How does a small protein grip a surface where greasy prolines and leucines lie among positively charged arginines and lysines? This site on a bacterial haloacid dehalogenase poses that problem: covering nonpolar groups is favorable, but burying a charge without a partner is costly.

Target sequence: MILVFDLDDTLFDDMQFVRGGLHEVSRYLHKTYSIPTNVSFPLFIRQAGKNRSRVFDNVLSMLGLHTKREIKKCIGIYRSHKPRLSLHGDALRCFKRLRAFPLYIVTDGHKTVQAAKIKALGLDKHVKFSFITHRYGVRHAKPSPWCFLKICKIEKVHPGEVVYVADNPEKDFVGIKPLGFVTVRILRGRCRHIVKTRRHEAAFRIDSLDELTLEFLDKIIRTD

Starting minibinder: MKKINKEELKEEMKKKLKKFLKNIGLENLFKGVDEFFKTFERKGFFEDEDFTEEEAKQAMYSVFLYFQYKYPEFEEQSEDLLDYLFN

The predicted pose of the binder on its target:
């Protein structure tokens, strides 16, 4: 049996990374433009809660600093900051409980950002290998099964022996569920209330990684 | 928006795989394609009865990657197969 985990909002609260990065951007604006951190940081946090894709565009516009140069600078500071992250308690318990099995991570995102998260969380002590999908090409990001099939080759197992635990039904399950991978959705974070069709939904749902007991895993695994 | 039923999708997948195999000189694997799809039917791979164009493309992508995994002779051509099928 092989276990594979998503990273963001599955193993840790991704807002820890977001808050850390936006704080460092706020410090940059204070140092460079004398904008107080208690002015810019709440604007960044509020905007990140609304729409993460245009945070710097929107806030820099509010501050009168909306240029391509400043946007690029803020993105660079955000991406390169040293995050202070901690795993969810249930993730730590889950890794201890399941340490006898090969554990993997498959995560989408900017390769430098995801690598920094993995390092800051100490995940190399818990998992055999972490796939940052964008290192292999954007086409291999989820819902592509590319990384999951690599795990099957490494471990010499069929898809039905691989359990994938993730939070986002828009992308996490639709590409691998048809291949016979065992899919488990954790109902947490910003995706917890998303409703999708049967094609996109995981075969199983949990509220906590504590539910990944040996008894539960024995019931859901497929050994054709 | 036009939908394709699962049987039409299976036949389109088989057709594309056999054309690719012929183009690279591996016609000896045509029976392997037929056996591969029989295995998928036994496993209930196609849960839905029909597919949109986008759903069919994603399903085709996933099935072809799994075919390459099952038939390691194609490991060198993995990017070529993807380019052929989706470009």
């Amino acid at each position: 049996m092989i276990l594979v985990f998503d990273l963001d909002d599955t193993l840790f609260d991704d807002m820890q990374f977001v808050r850390g990065g936006l704080h460092e951007v706020s410090r940059y604006l204070h140092k460079t433009y004398s904008i107080p951190t208690n002015v810019s940081f709440p604007l960044f946090i509020r905007q990140a809660g609304k729409n993460r894709s245009r945070v710097f565009d929107n806030v820099l516009s509010m501050l009168g600093l909306h240029t391509k140069r400043e946007i690029k600078k803020c993105i660079g500071i955000y991406r390169s900051h040293k995050p202070r992250l901690s795993l969810h308690g249930d993730a730590l318990r889950c890794f201890k409980r399941l340490r006898a099995f090969p554990l993997y991570i498959v995560t989408d995102g900017h390769k430098t950002v995801q690598a920094a998260k993995i390092k800051a969380l100490g995940l190399d002590k818990h998992v055999k290998f972490s796939f940052i999908t964008h290192r292999y090409g954007v086409r291999h990001a989820k819902p592509s099964p590319w990384c999951f099939l690599k795990i099957c080759k490494i471990e010499k197992v069929h898809p039905g022996e691989v359990v994938y635990v993730a939070d986002n039904p828009e992308k996490d399950f639709v590409g691998i569920k048809p291949l016979g991978f065992v899919t488990v959705r954790i109902l947490r974070g910003r995706c917890r209330h998303i409703v999708k069709t049967r094609r996109h939904e995981a075969a199983f749902r949990i509220d906590s990684l504590d539910e990944l007991t040996l008894e539960f895993l024995d019931k859901i695994i497929r050994t054709d | 928006m036009k939908k394709i039923n699962k049987e039409e999708l299976k036949e389109e997948m088989k057709k594309k795989l056999k054309k690719f195999l012929k183009n690279i000189g591996l016609e000896n694997l045509f029976k392997g394609v037929d056996e591969f799809f029989k295995t998928f039917e036994r496993k209930g791979f196609f849960e839905d009865e029909d597919f949109t164009e986008e759903e069919a493309k994603q399903a085709m992508y996933s099935v072809f990657l799994y075919f390459q995994y099952k038939y390691p002779e194609f490991e060198e051509q993995s990017e070529d197969l993807l380019d052929y099928l989706f470009n």

All structures and binding effects here are computed, and would need confirming by experiment. Each mutant is built from and compared with the template, the best design so far. Swaps are always in the 87-residue binder, and residues numbered above 100 belong to the target.

If the binder carried E55W+S62V+D83Q, would its predicted binding get stronger?

Result: No, it is predicted to weaken. In the template, E55 and D83 form salt bridges with target R199 and R139, while S62 hydrogen-bonds to the backbone of G175. The swaps remove both charges and the hydroxyl, but with no reliable pose the blame cannot be divided.

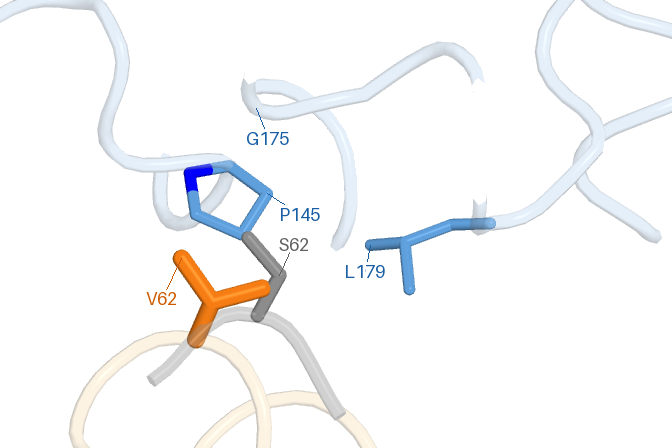
S62V near target P145, G175 and L179, with the old side chain gray, the new one orange and target residues blue. Throughout, dashed lines are the polar contacts of just the one model drawn; the description keeps to bonds found in a majority of the models.

True or false: S62E alone would boost predicted affinity.

Result: False; computed affinity drops sharply. The small serine on helix 3 nestles against target P145 and L179. The mutant cannot be placed with confidence, probably because glutamate brings bulk and charge into a tight, largely nonpolar spot.

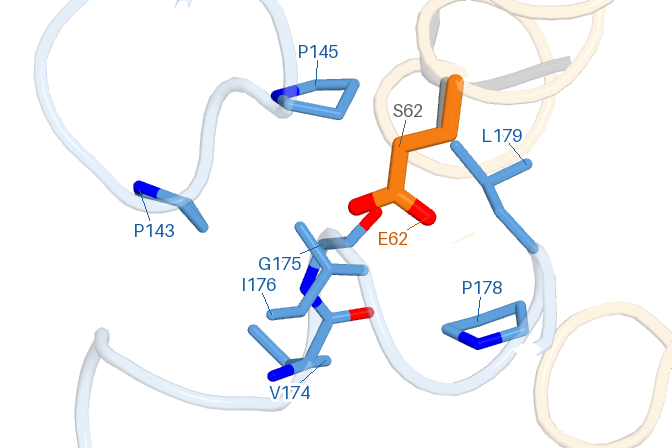
S62E laid onto the earlier pose, near target P145, G175 and L179.

Would trading the template for F45W+Y69P+E79L improve the design?

Result: No, a large setback is predicted. F45 normally rests on target P178 and L179, Y69 covers L149, C152 and K153, and E79 pairs with R139. No dependable pose emerges. Proline may disrupt helix 3, although its effect is not isolated.

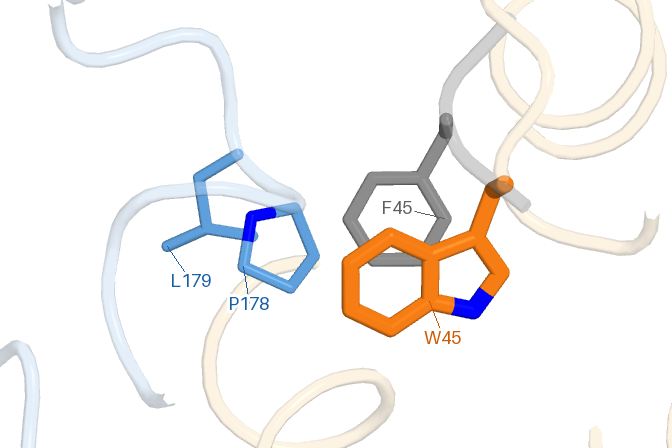
F45W laid onto the earlier pose, beside target P178 and L179.

With F45Y+Y66L, would modelled binding strengthen?

Result: No, it is expected to weaken. One swap adds a hydroxyl beside nonpolar target P178 and L179, and the other removes a ring lying against L149, P159 and L179. Either could hurt, and the mutant's placement is uncertain.

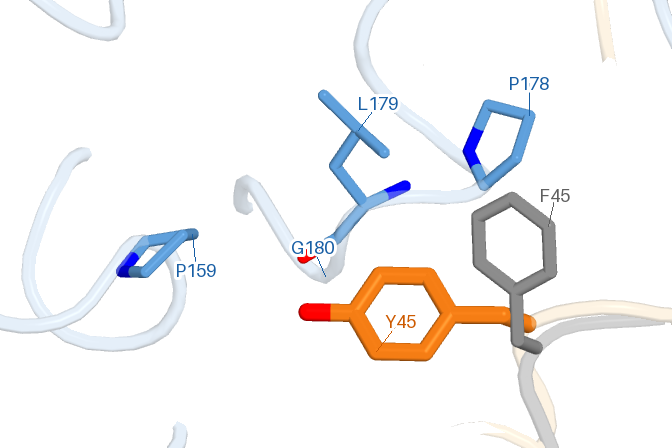
F45Y laid onto the earlier pose, near target P159, P178 and L179.

True or false: Y61Q would raise computed affinity.

Result: True, predicted affinity rises, and this becomes the template. Y61 hydrogen-bonds to target S144 and the R139 backbone and leans on P145, whereas glutamine only grazes R139. Those losses do not explain a gain. Perhaps the smaller residue lets the binder resettle, since F40 now reaches target L179 and E47 switches its salt bridge from K177 to R198.

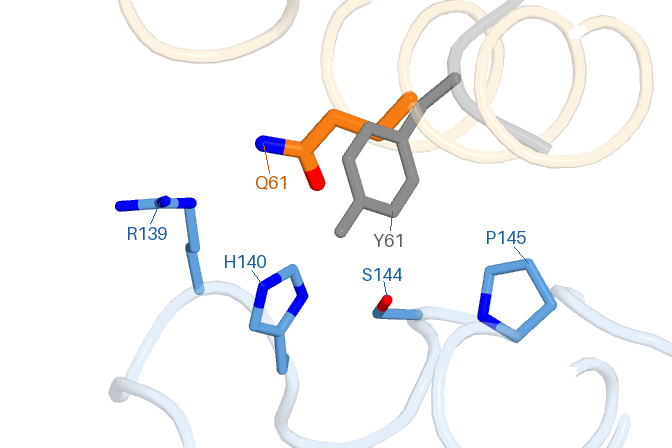
Y61Q beside target R139, S144 and P145.

Would S62A+Y69F improve on this template?

Result: No, the prediction is a setback. Each swap deletes a hydroxyl, one beside target P145 and the other bonded to the V157 backbone. Without a trustworthy pose, it is unclear which matters.

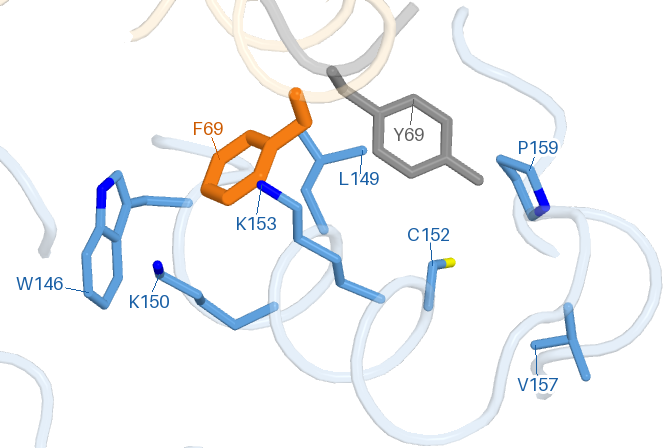
Y69F among target L149, C152, K153 and V157.

If the binder carried K43N+F51L+Y69F, would it be expected to bind more tightly?

Result: Yes, much more tightly in the model, and all three swaps carry forward. Position 43 on helix 2 gives up a salt bridge to target D224, and its asparagine sits against P178, hydrogen-bonding to that backbone and to R222. L51 still touches R199, and F69 keeps the ring's packing without the V157 bond. Binder F36 and F40 gain contacts with L179 and P178, respectively. A better-seated helix 2 may be the reason, but no single swap can claim it.

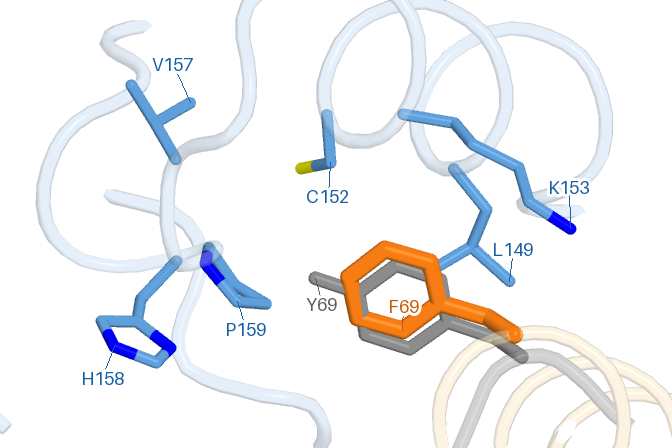
Y69F facing target L149, C152 and K153.

True or false: F69Y+D83K would lift predicted affinity.

Result: False; it stays about level in the calculation, and the template stands. Tyrosine regains the bond to target V157, while lysine forfeits the salt bridge to R139. The effects may cancel, or both may be small.

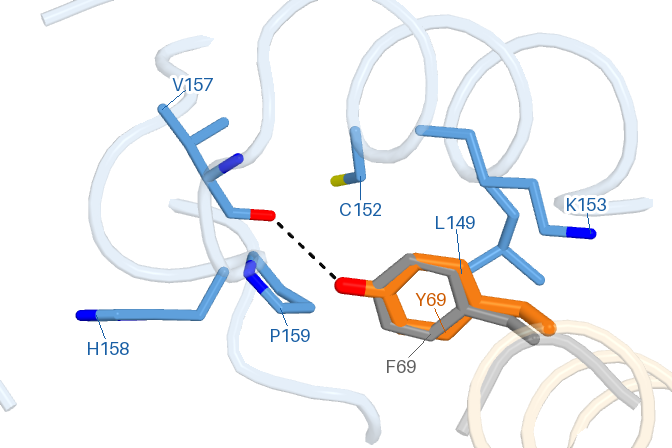
F69Y beside target L149, K153 and V157.

Would moving to F45A+S62N be a step forward?

Result: Yes, a predicted improvement, making this the template. In the loop, alanine keeps contact with target P178 but lets go of R199. N62 stays against P145 and adds a hydrogen bond to the P143 backbone, as binder Q58 loses its own. A compact amide plausibly suits this spot, though the swaps share the credit.

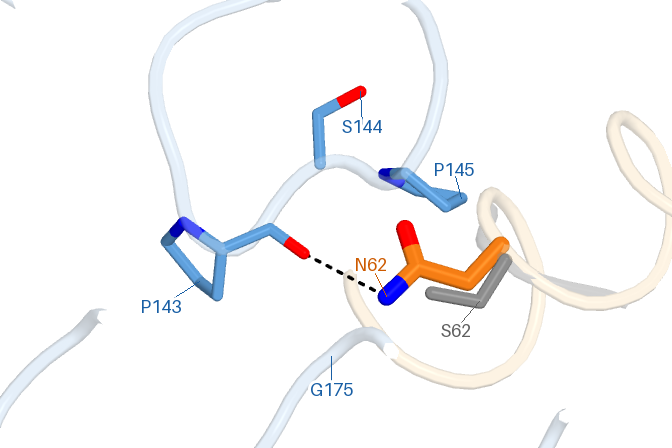
S62N near target P143, P145 and G175.

With F36M, would computed binding get stronger?

Result: No, it is predicted to become far weaker. F36 presses on target L179 from helix 2, but methionine finds no lasting contact. The F40 contact with P178 and the N43 bond to R222 also disappear, suggesting that the rigid ring steadies its neighbors.

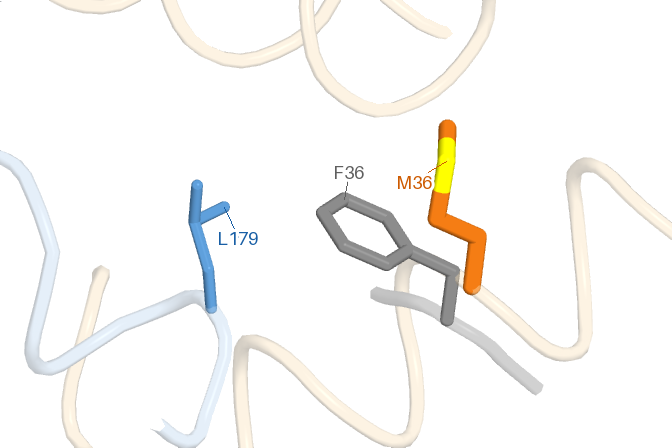
F36M beside target L179.

True or false: D48F would increase modelled affinity.

Result: False; predicted affinity falls steeply. Loop residue D48 lies against target T197 and R198 and hydrogen-bonds to the backbones of R198 and R199. Phenylalanine merely rests on R199, and binder F36, Q58 and N62 lose contacts too. The aspartate seems to be a polar anchor that a ring cannot replace.

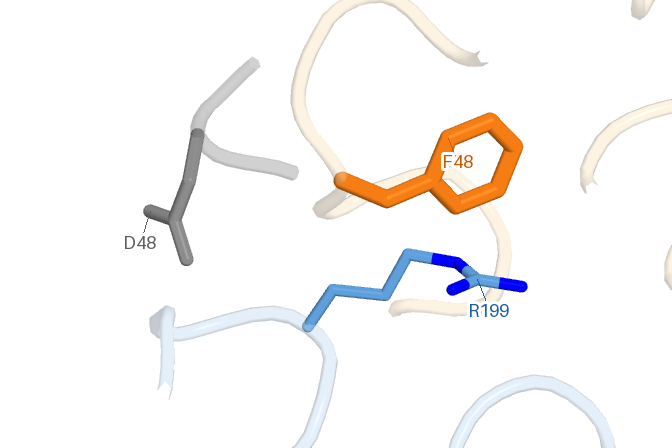
D48F by target R199, with the old binder laid onto the new pose.

Would N62L make a better template?

Result: No, a major setback is predicted, with no convincing pose. Leucine resembles asparagine in size, but its side chain cannot hydrogen-bond to the target's P143 backbone. Together with the valine, glutamate and alanine mutants, this suggests that position 62 prefers something small, polar and uncharged.

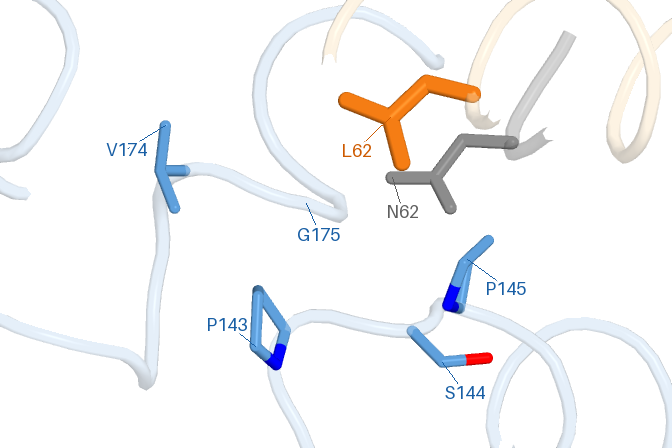
N62L among target P143, P145 and G175.

If the binder carried E47D+L51F, would predicted binding tighten?

Result: Yes, it tightens in the model, and both swaps are kept. Where E47 simply touches target R198, the shorter D47 forms a salt bridge and also contacts R199. The restored F51 lies on R199, as leucine does. Binder D48 adds a hydrogen bond to T197 and a salt bridge to R199, so the pair may fit the acidic loop more snugly to the arginines.

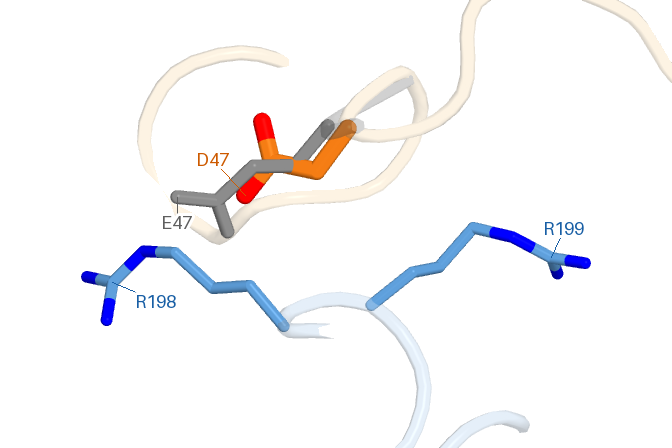
E47D beside target R198 and R199.

True or false: K10R+A59S would boost expected affinity.

Result: False; computed affinity is about the same, so the template stays. Neither position, on helices 1 and 3, holds a steady contact with the target before or after, which may explain the indifference.

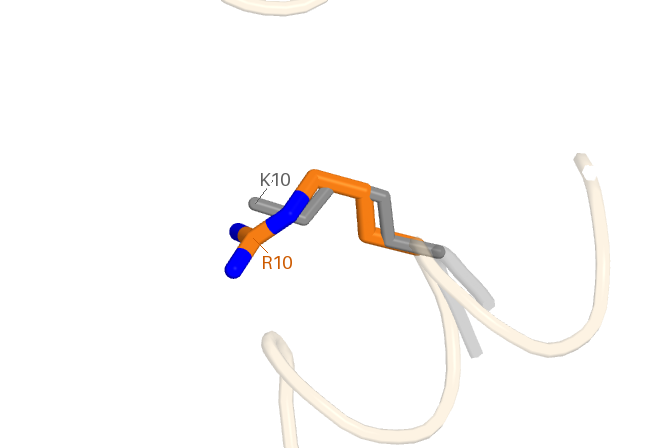
K10R, with no target residue close enough to draw.

Would exchanging the template for F51N+Q58F help?

Result: No, it is a large computed setback. N51 replaces ring packing on target R199 with a hydrogen bond, and F58 spreads beyond P143 to V174 and G175. Meanwhile, binder F36 leaves L179, D47 leaves R199 and D48 loses its bond to T197. The new contacts apparently displace more valuable ones.

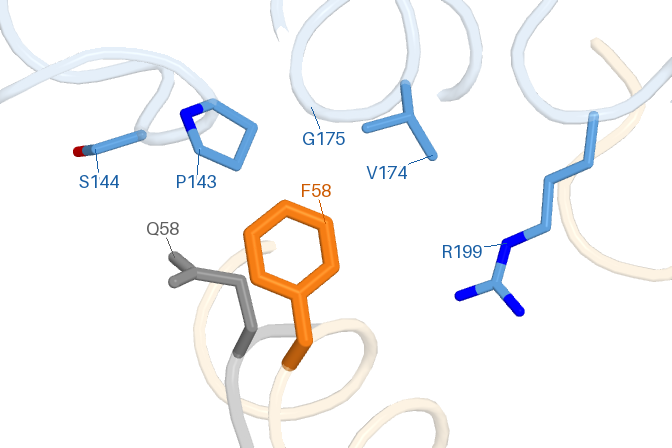
Q58F near target P143, V174 and G175.

With F40V+F86E, would the modelled grip strengthen?

Result: No, it is predicted to weaken greatly. F40 covers target P178 and L179, whereas valine only brushes P178. E86 turns packing on R139 into a salt bridge, but binder F36 and L65 lose touch with L179 and W146, respectively. Lost nonpolar coverage is a likely cause, though either swap could contribute.

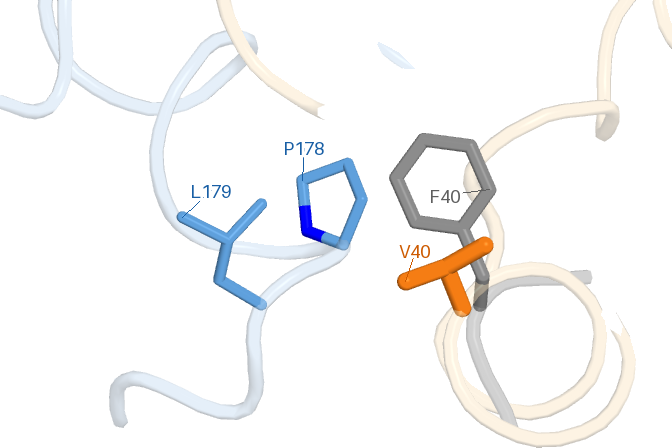
F40V beside target P178 and L179.

True or false: N43Q+F86M would enhance predicted affinity.

Result: False; it is expected to stay roughly level, and the template is retained. Glutamine preserves the packing and backbone bond at target P178, while methionine keeps the R139 contact and adds H140. Each seems an adequate stand-in.

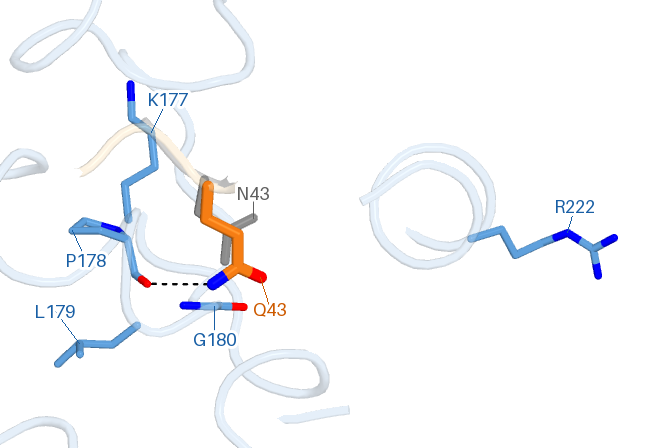
N43Q near target P178 and R222.

Would F40P be an upgrade on the template?

Result: No, a severe setback is predicted. Contact with target P178 and L179 vanishes at position 40, the binder shifts, and N43 comes away from P178. Proline removes the aromatic ring and probably distorts helix 2 as well.

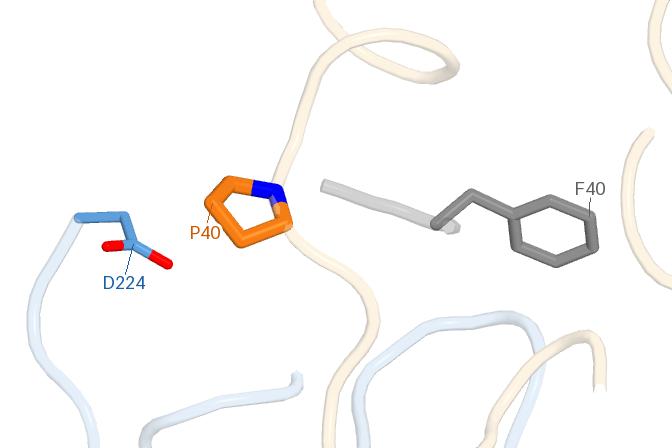
F40P near target D224, with the old binder laid onto the new pose.

The best design overall is the E47D+L51F mutant. It differs from the start by K43N+F45A+E47D+Y61Q+S62N+Y69F and is predicted to be far better, with a confidently modelled interface.

Final sequence: MKKINKEELKEEMKKKLKKFLKNIGLENLFKGVDEFFKTFERNGAFDDEDFTEEEAKQAMQNVFLYFQFKYPEFEEQSEDLLDYLFN

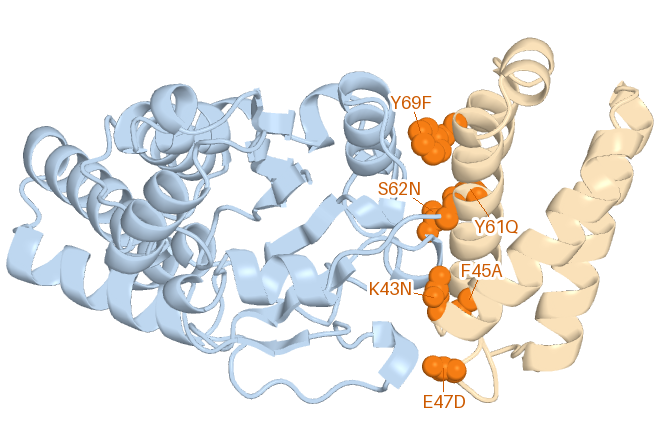
The final complex, with the target pale blue, the binder pale orange and side chains that differ from the start as orange spheres.

What does this target want from a binder? The predictions favor aromatic rings at binder positions 36 and 40 over the target's P178 and L179 patch, with an amide at 43 reaching the P178 backbone. They favor short acids at 47 and 48 facing target R198 and R199, with a nonpolar side chain at 51. Along helix 3, the preferred design has glutamine rather than tyrosine at 61, a small neutral polar residue at 62, and nonpolar packing from L65, Y66 and F69. The predictions argue against proline in the contacting helices, charge or grease at 62, and new contacts bought at the expense of helix 2 or the acidic loop.